# Side-Chain Choices in a Minibinder for a Nucleoside-Triphosphatase

A lysine set between a proline and a glycine marks the binding site on our target, a cancer-related nucleoside-triphosphatase from Amniota. We compare variants of a three-helix, 63-residue minibinder directed at this site. Every structure and binding outcome described here is computed rather than measured.

Target sequence: MATHVFLTGPPGIGKTTLIRKAAEILKSSGIPIDGFYTEEVRESGRRTGFDVVTLNGRRGILSRVGSGHSAARHEYRVGQYVVDLASFEQLALPLLRNTDFDSSSVKKVCIIDEVGKMELFSQTFIQAVQQILNGSGTVILGTIPVPKGKPLRLVEEIRNRKEVKVFSITRENRDDILQEVVTAVQNCLK

Starting binder: NPEEYDYDSEANVAELAAEMAEQFRGYTREELRAYFLSEMFEADSPEEIRFYRRVMLRMLRNQ

Folding the sequences together gives this model.
């Protein structure tokens, strides 16, 4: 029986839209739900970075295109993007912890869009995700990137866990898979 | 370093291209190019850039 659900698929295929729709259905059925999405930031039609947007509507920087003149010694980079690790951690980590929740035995859903290269600079985020995967009180509904050559350790761990269901979103199934995703998450909550 | 990914391996290029063909089925040539340009923009080394270009070209041949 699966206890966590992840979507994978190419950028632009609709993973975030699908997760937002699933989250709305789960929330409307009374399930406690929290978490975050990532969103592109564009200027004049060009992507300049990404933001973290929480389900509670808070927003902050995940990354921005850095200057070619950067000499920062502690800079976290993915190609041309400079990751604002402190901003990411401030927004994301409280959502992965049970510090502000009731001591209720009611399971909850945590949205994590995305467990990806930028987010994985955070060792604290990695540990928080692993604690949820190893625990039993929180069901993750998240996204992981398509394979990109060099494997990302946590992403491969997620793919290989027996209790994790991974949906591969394609152009052929993206319009028809929402209910299957919602049902899979509901089964994880049982 | 045996734990390093070999971006120059023809086998790794072929393996990734095959895996991506399933996930990117239905993409136009223009969309595939846009995806790989984005990946190369996120690449951290010239070896990685060459790798993604090789994967892209293999996939485009199959369209």
């Amino acid at each position: 029986m699966a206890t966590h659900v992840f979507l994978t698929g190419p950028p632009g295929i609709g993973k975030t839209t699908l997760i937002r729709k699933a989250a709305e259905i789960l929330k409307s059925s009374g399930i406690p739900i929290d978490g975050f999405y990532t969103e592109e930031v564009r200027e004049s039609g060009r992507r300049t970075g990404f933001d973290v947007v929480t389900l509670n509507g808070r927003r902050g920087i995940l990354s921005r295109v850095g200057s070619g003149h950067s000499a920062a010694r502690h800079e976290y980079r993915v190609g041309q993007y400079v990751v604002d690790l402190a901003s990411f951690e401030q927004l994301a980590l409280p959502l992965l912890r049970n510090t502000d929740f009731d001591s209720s035995s009611v399971k909850k859903v945590c949205i994590i869009d995305e467990v990806g290269k930028m987010e994985l600079f955070s060792q604290t985020f990695i540990q928080a995700v692993q604690q949820i995967l190893n625990g039993s009180g929180t069901v993750i509904l998240g996204t992981i990137p398509v394979p990109k050559g060099k494997p990302l350790r946590l992403v491969e761990e997620i793919r290989n866990r027996k209790e994790v269901k991974v949906f591969s979103i394609t152009r052929e199934n993206r319009d028809d898979i929402l209910q299957e995703v919602v049902t899979a998450v509901q089964n994880c909550l049982k | 370093n045996p734990e390093e990914y070999d971006y120059d391996s023809e086998a790794n290029v072929a393996e990734l291209a095959a895996e991506m063909a399933e996930q990117f089925r239905g993409y136009t040539r223009e969309e595939l190019r846009a995806y790989f340009l984005s990946e190369m923009f996120e690449a951290d080394s010239p070896e990685e850039i060459r790798f993604y270009r090789r994967v892209m070209l293999r996939m485009l041949r199959n369209q």

The lysine is target Lys148, in a loop running from Val146 to Pro151. The binder also meets target patches around Pro10, Gly79 and Arg171. Each design makes one substitution in the parent sequence, meaning the best binder so far, and is compared with it.

## Design 1: R25G

Binder Arg25, in the loop after helix 1, forms a salt bridge with target Glu172. With R25G, predicted affinity is essentially unchanged, and the parent sequence stays. Glycine only grazes target Arg171 and Glu172, so the bridge appears dispensable.

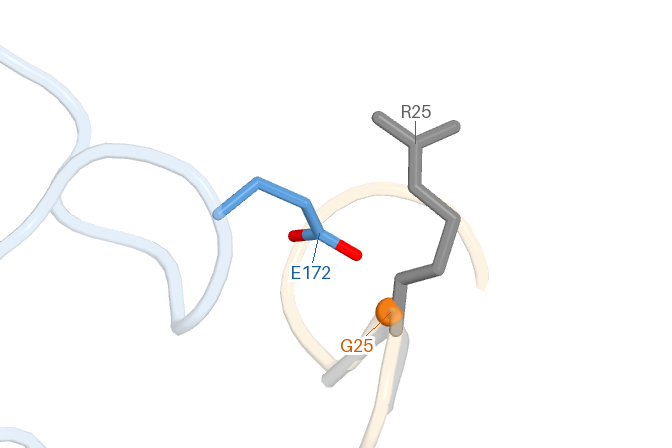
R25G beside target Glu172, with the old side chain in gray, the new residue in orange and the target in blue. Throughout, dashed lines are the polar contacts of just the one model drawn; the description keeps to bonds found in a majority of the models.

## Design 2: L57E

L57E puts a charge on helix 3, where binder Leu57 has no lasting contact with the target. The calculation is indifferent, and leucine is retained. Glutamate does not engage the target either, which probably explains the tolerance, although binder Tyr27 loses contact with target Ile13.

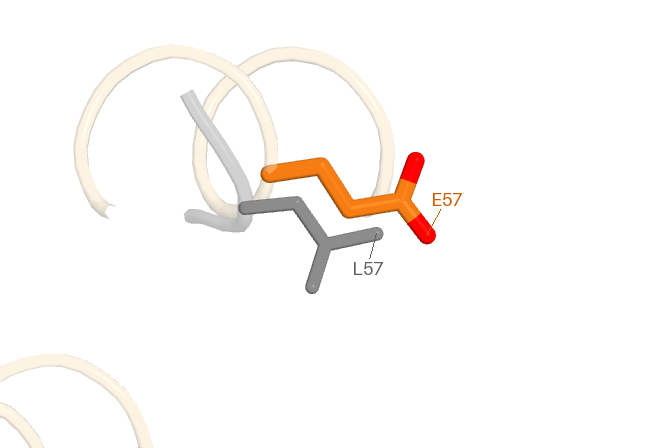
L57E, with no target residue near enough to draw.

## Design 3: Y35M

Binder Tyr35, on helix 2, rests against target Pro11. Y35M is predicted neither to stabilize nor to destabilize the complex, and is not adopted. Methionine finds no regular partner, and binder Tyr27 leaves target Pro10, suggesting that these ring contacts contribute little.

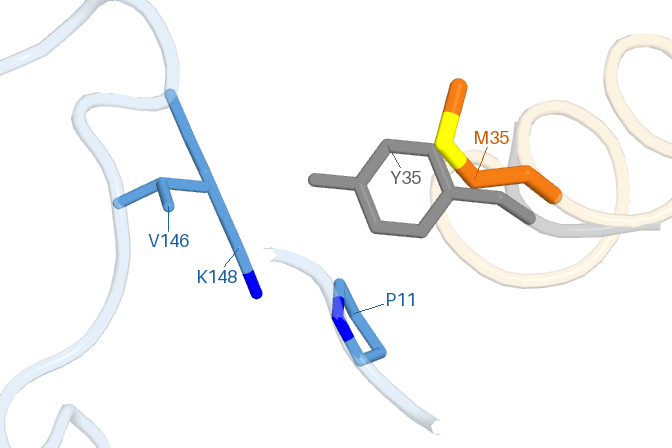
Y35M with target Pro11, Val146 and Lys148.

## Design 4: Q23P

Just beyond helix 1, binder Gln23 lies against target Val146. Q23P is favored by the calculation and enters the parent sequence. Proline only brushes target Pro10 and Val146, but binder Phe24 now meets Val146, and binder Tyr5 and Tyr52 hydrogen-bond to the backbone of target Gly149. Proline's restricted backbone may set the loop in a shape that seats other residues better.

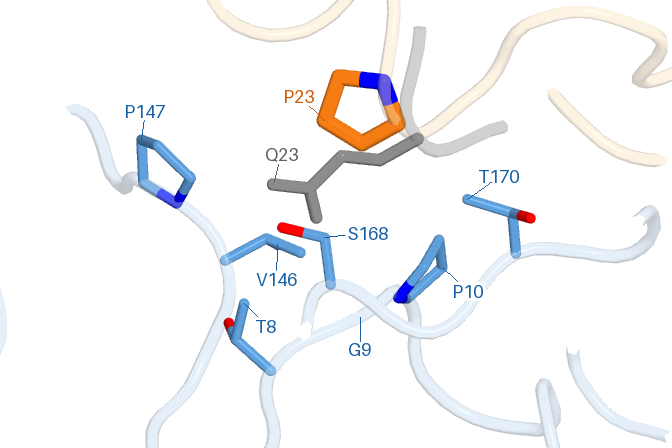
Q23P among target residues including Pro10, Val146 and Pro147.

## Design 5: E48D

E48D shortens binder Glu48, a helix 3 residue that forms a salt bridge with target Lys117. Predicted affinity falls, so glutamate stays. Aspartate keeps the charge but apparently lacks the reach, for it makes no sustained target contact. Binder Phe41 also loses target Val65 and its backbone hydrogen bond with Gln80, while binder Glu42 loses target Val78.

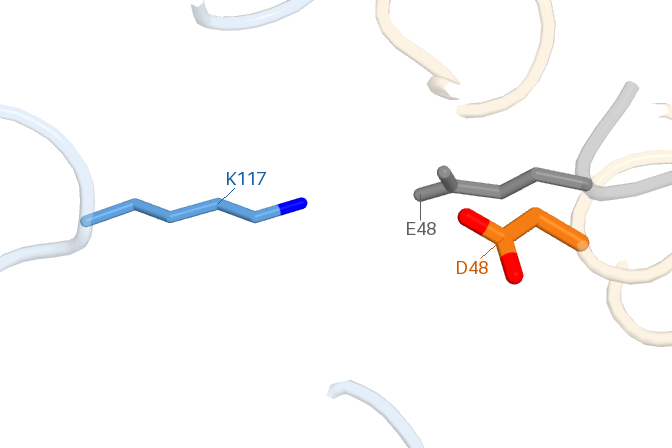
E48D and target Lys117.

## Design 6: Y7E

Binder Tyr7, in the N-terminal loop, makes only glancing contact with target Lys150. With Y7E the design is less likely to bind, by the model, and is set aside. Glutamate has no steady partner, and binder Tyr5 loses its hydrogen bond to target Gly149 and its packing on Pro151. Tyr7 may act indirectly, by positioning Tyr5.

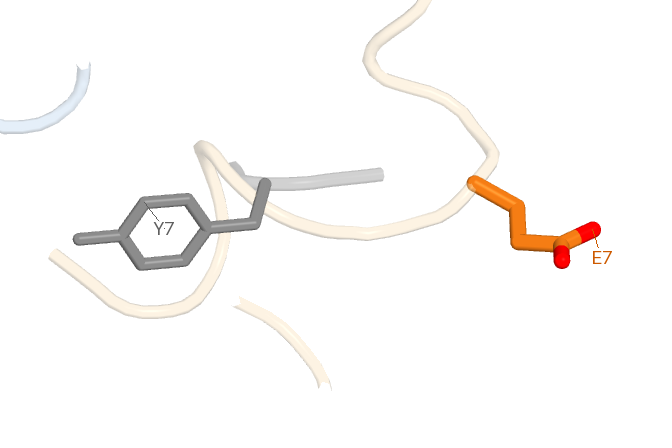
Y7E, with the old binder overlaid on the new pose and no target residue within drawing range.

## Design 7: D44N

Binder Asp44, in the loop after helix 2, hydrogen-bonds to the backbone of target Gly79 and pairs with Lys117. D44N is predicted to stabilize the complex and is carried forward. Asparagine gives up the salt bridge but bonds to the backbones of target Arg77 and Gly79. An amide can donate as well as accept hydrogen bonds, which probably suits this stretch of main chain.

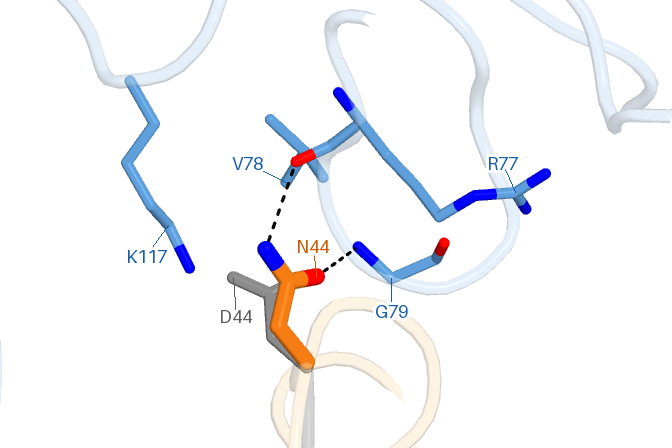
D44N with target Arg77, Val78, Gly79 and Lys117.

## Design 8: L16F

On helix 1, binder Leu16 packs against target Pro147 and Lys148. Predicted affinity falls sharply with L16F, and leucine is kept. Phenylalanine holds those contacts and adds target Gly149, but binder Tyr5 loses its hydrogen bond to Gly149 and its contact with target Pro151. The larger ring may crowd Tyr5, a cost that new packing by binder Met20 and Tyr27 does not repay.

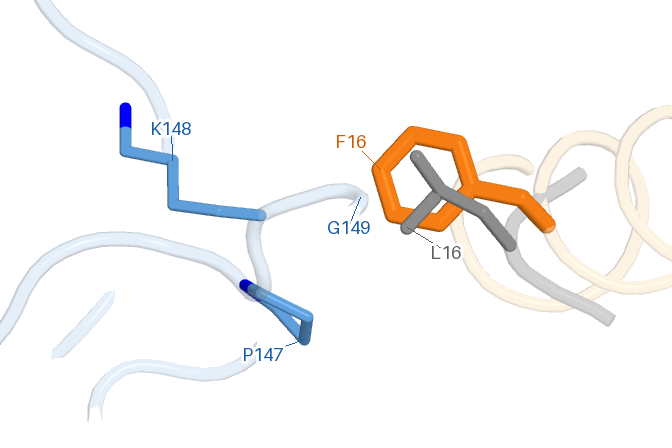
L16F against target Pro147, Lys148 and Gly149.

## Design 9: A43G

A43G removes the methyl group of binder Ala43, a loop residue that lightly touches target Gly79. The calculation disfavors it, and alanine remains. Glycine skims target Gly79 and Gln80, and the pose shifts. Some packing is gained elsewhere, but binder Glu39 loses its salt bridge to target Lys148, and binder Phe41 leaves target Val65. Added flexibility may unsettle the loop.

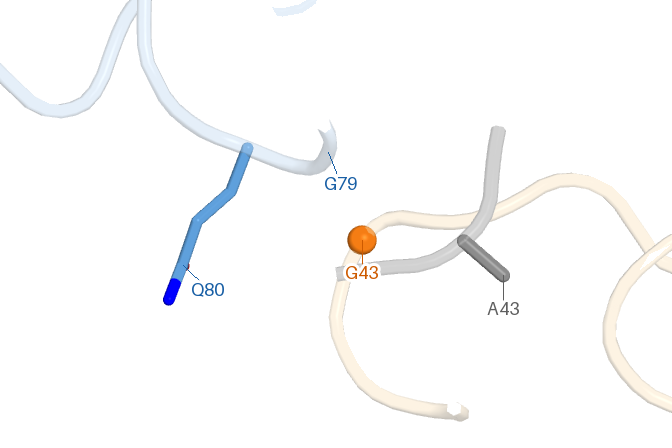
A43G near target Gly79 and Gln80, with the old binder overlaid on the new pose.

## Design 10: A43M

A43M places a longer side chain at the same binder position, bordering target Gly79. It is predicted to destabilize the complex and is not kept. Methionine makes no lasting target contact, and binder Phe41 loses target Val65, Tyr81 and the backbone bond with Gln80. Taken with A43G, this suggests that the loop needs a residue that is small yet less flexible than glycine.

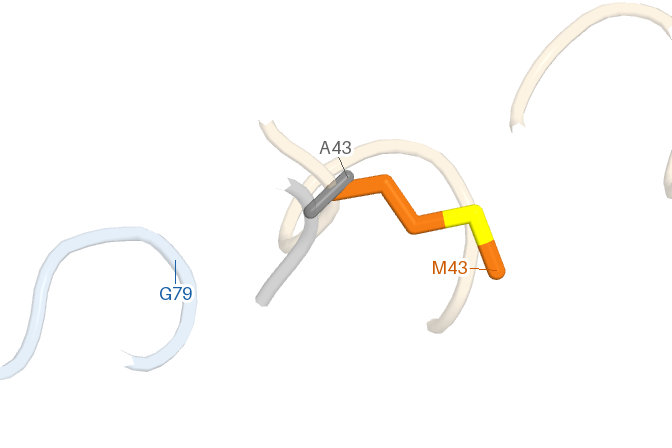
A43M beside target Gly79.

## Design 11: Y5E

Binder Tyr5, in the N-terminal loop, lies across target Gly149, Lys150 and Pro151 and hydrogen-bonds to the Gly149 backbone. Y5E is strongly disfavored by the calculation, leaving the parent sequence unchanged. Glutamate keeps none of these contacts. A negative charge might seem suited to a lysine-bearing loop, but the broad ring surface appears to matter more.

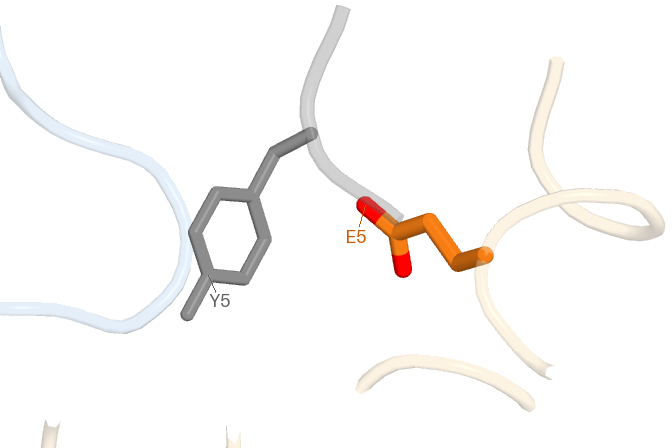
Y5E, with the old binder superimposed on the new pose and no target residue close enough to show.

## Design 12: E19Q

E19Q neutralizes binder Glu19, which sits on helix 1 against target Pro147. Predicted affinity rises, and the substitution joins the parent sequence. Glutamine keeps the same contact, while binder Leu16 extends to target Gly149. Binder Tyr52 moves its hydrogen bond from the backbone of target Gly149 to that of Lys148, and binder Tyr5 loses its bond to Gly149. A neutral amide may be cheaper to shield from water beside a nonpolar proline.

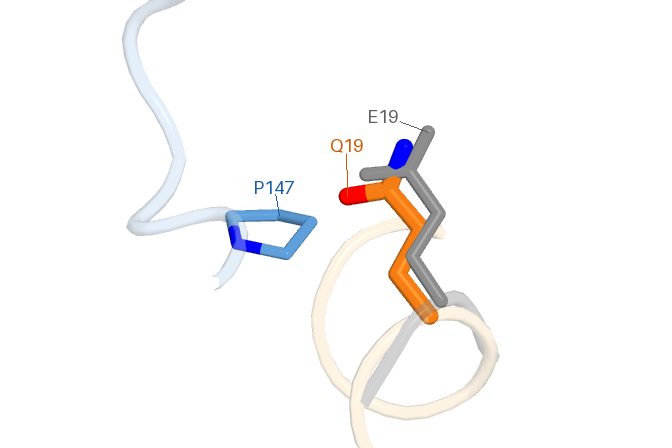
E19Q against target Pro147.

## Design 13: Y5E

Y5E is now made in the updated parent sequence, where binder Tyr5 covers target Gly149, Lys150 and Pro151 without the hydrogen bond. By the model, this design is far less likely to bind, so tyrosine stays. Glutamate again finds no partner, and binder Leu16 and Phe41 lose contacts, although binder Tyr7 reaches target Lys150. The value of Tyr5 thus seems to lie mainly in packing.

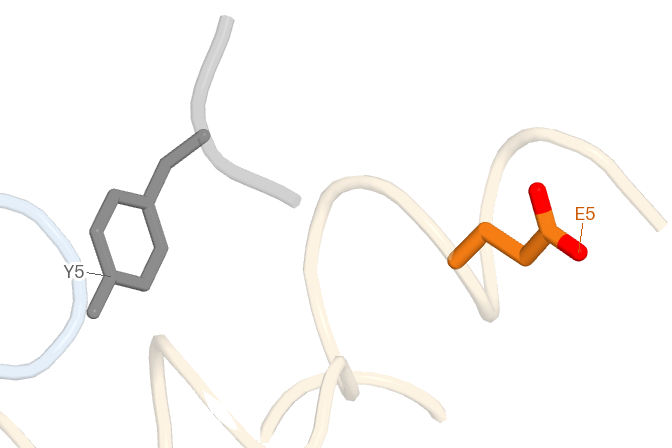
Y5E in the updated sequence, with the old binder overlaid on the new pose and no target residue near enough to draw.

## Design 14: M20L

Binder Met20, on helix 1, has no persistent target contact. M20L is predicted to stabilize the complex and is adopted. Leucine packs against target Val146, as binder Pro23 now does, while binder Phe24 withdraws from it. The branched, less flexible side chain plausibly fits the valine more snugly.

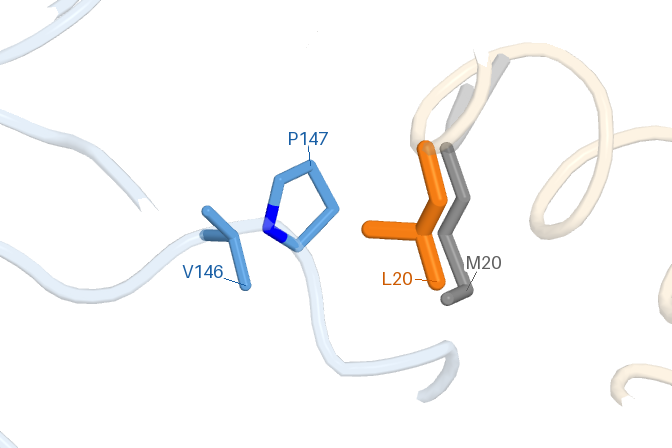
M20L with target Val146 and Pro147.

## Design 15: E22P

Binder Glu22, also on helix 1, makes no sustained target contact. Predicted affinity holds level with E22P, and the parent sequence stands. Proline likewise stays clear of the target. It often disrupts helices, but may be tolerated here because the helix is ending.

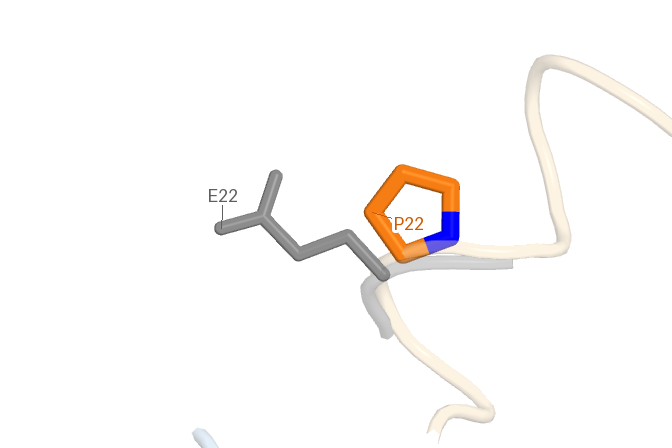
E22P, with no target residue within drawing range.

## What the target asks of a binder

The best design is Design 14, carrying E19Q/M20L/Q23P/D44N. The calculation favors it by a wide margin over the start and predicts its interface with confidence.

Final sequence: NPEEYDYDSEANVAELAAQLAEPFRGYTREELRAYFLSEMFEANSPEEIRFYRRVMLRMLRNQ

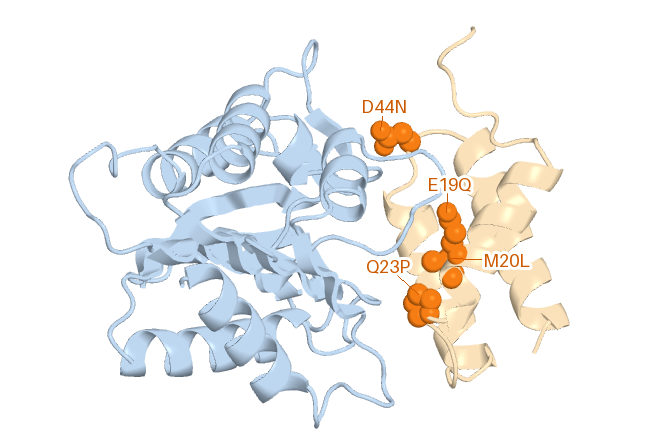
The whole final complex, with the target pale blue, the binder pale orange and side chains that differ from the start as orange spheres.

The predictions favor close, largely uncharged packing along the target loop from Val146 to Pro151. On the binder, that means tyrosine at 5, leucines at 16 and 20, glutamine at 19 and proline at 23. Binder Glu39, Phe51 and Tyr52 also contact this loop, though no substitution tests them.

Along target Arg77 to Tyr81, the model favors hydrogen bonds to the backbone, supplied by the amide of binder Asn44 and the main chain of Phe41 and Glu42. Binder Ala43, Glu48 and Tyr7 appear to support the interface, while binder positions 22, 25, 35 and 57 tolerate the substitutions tried.

The changes to avoid in the binder, by these predictions, are glutamate at 5 and phenylalanine at 16 above all, followed by glutamate at 7, aspartate at 48, and either glycine or a long side chain at 43.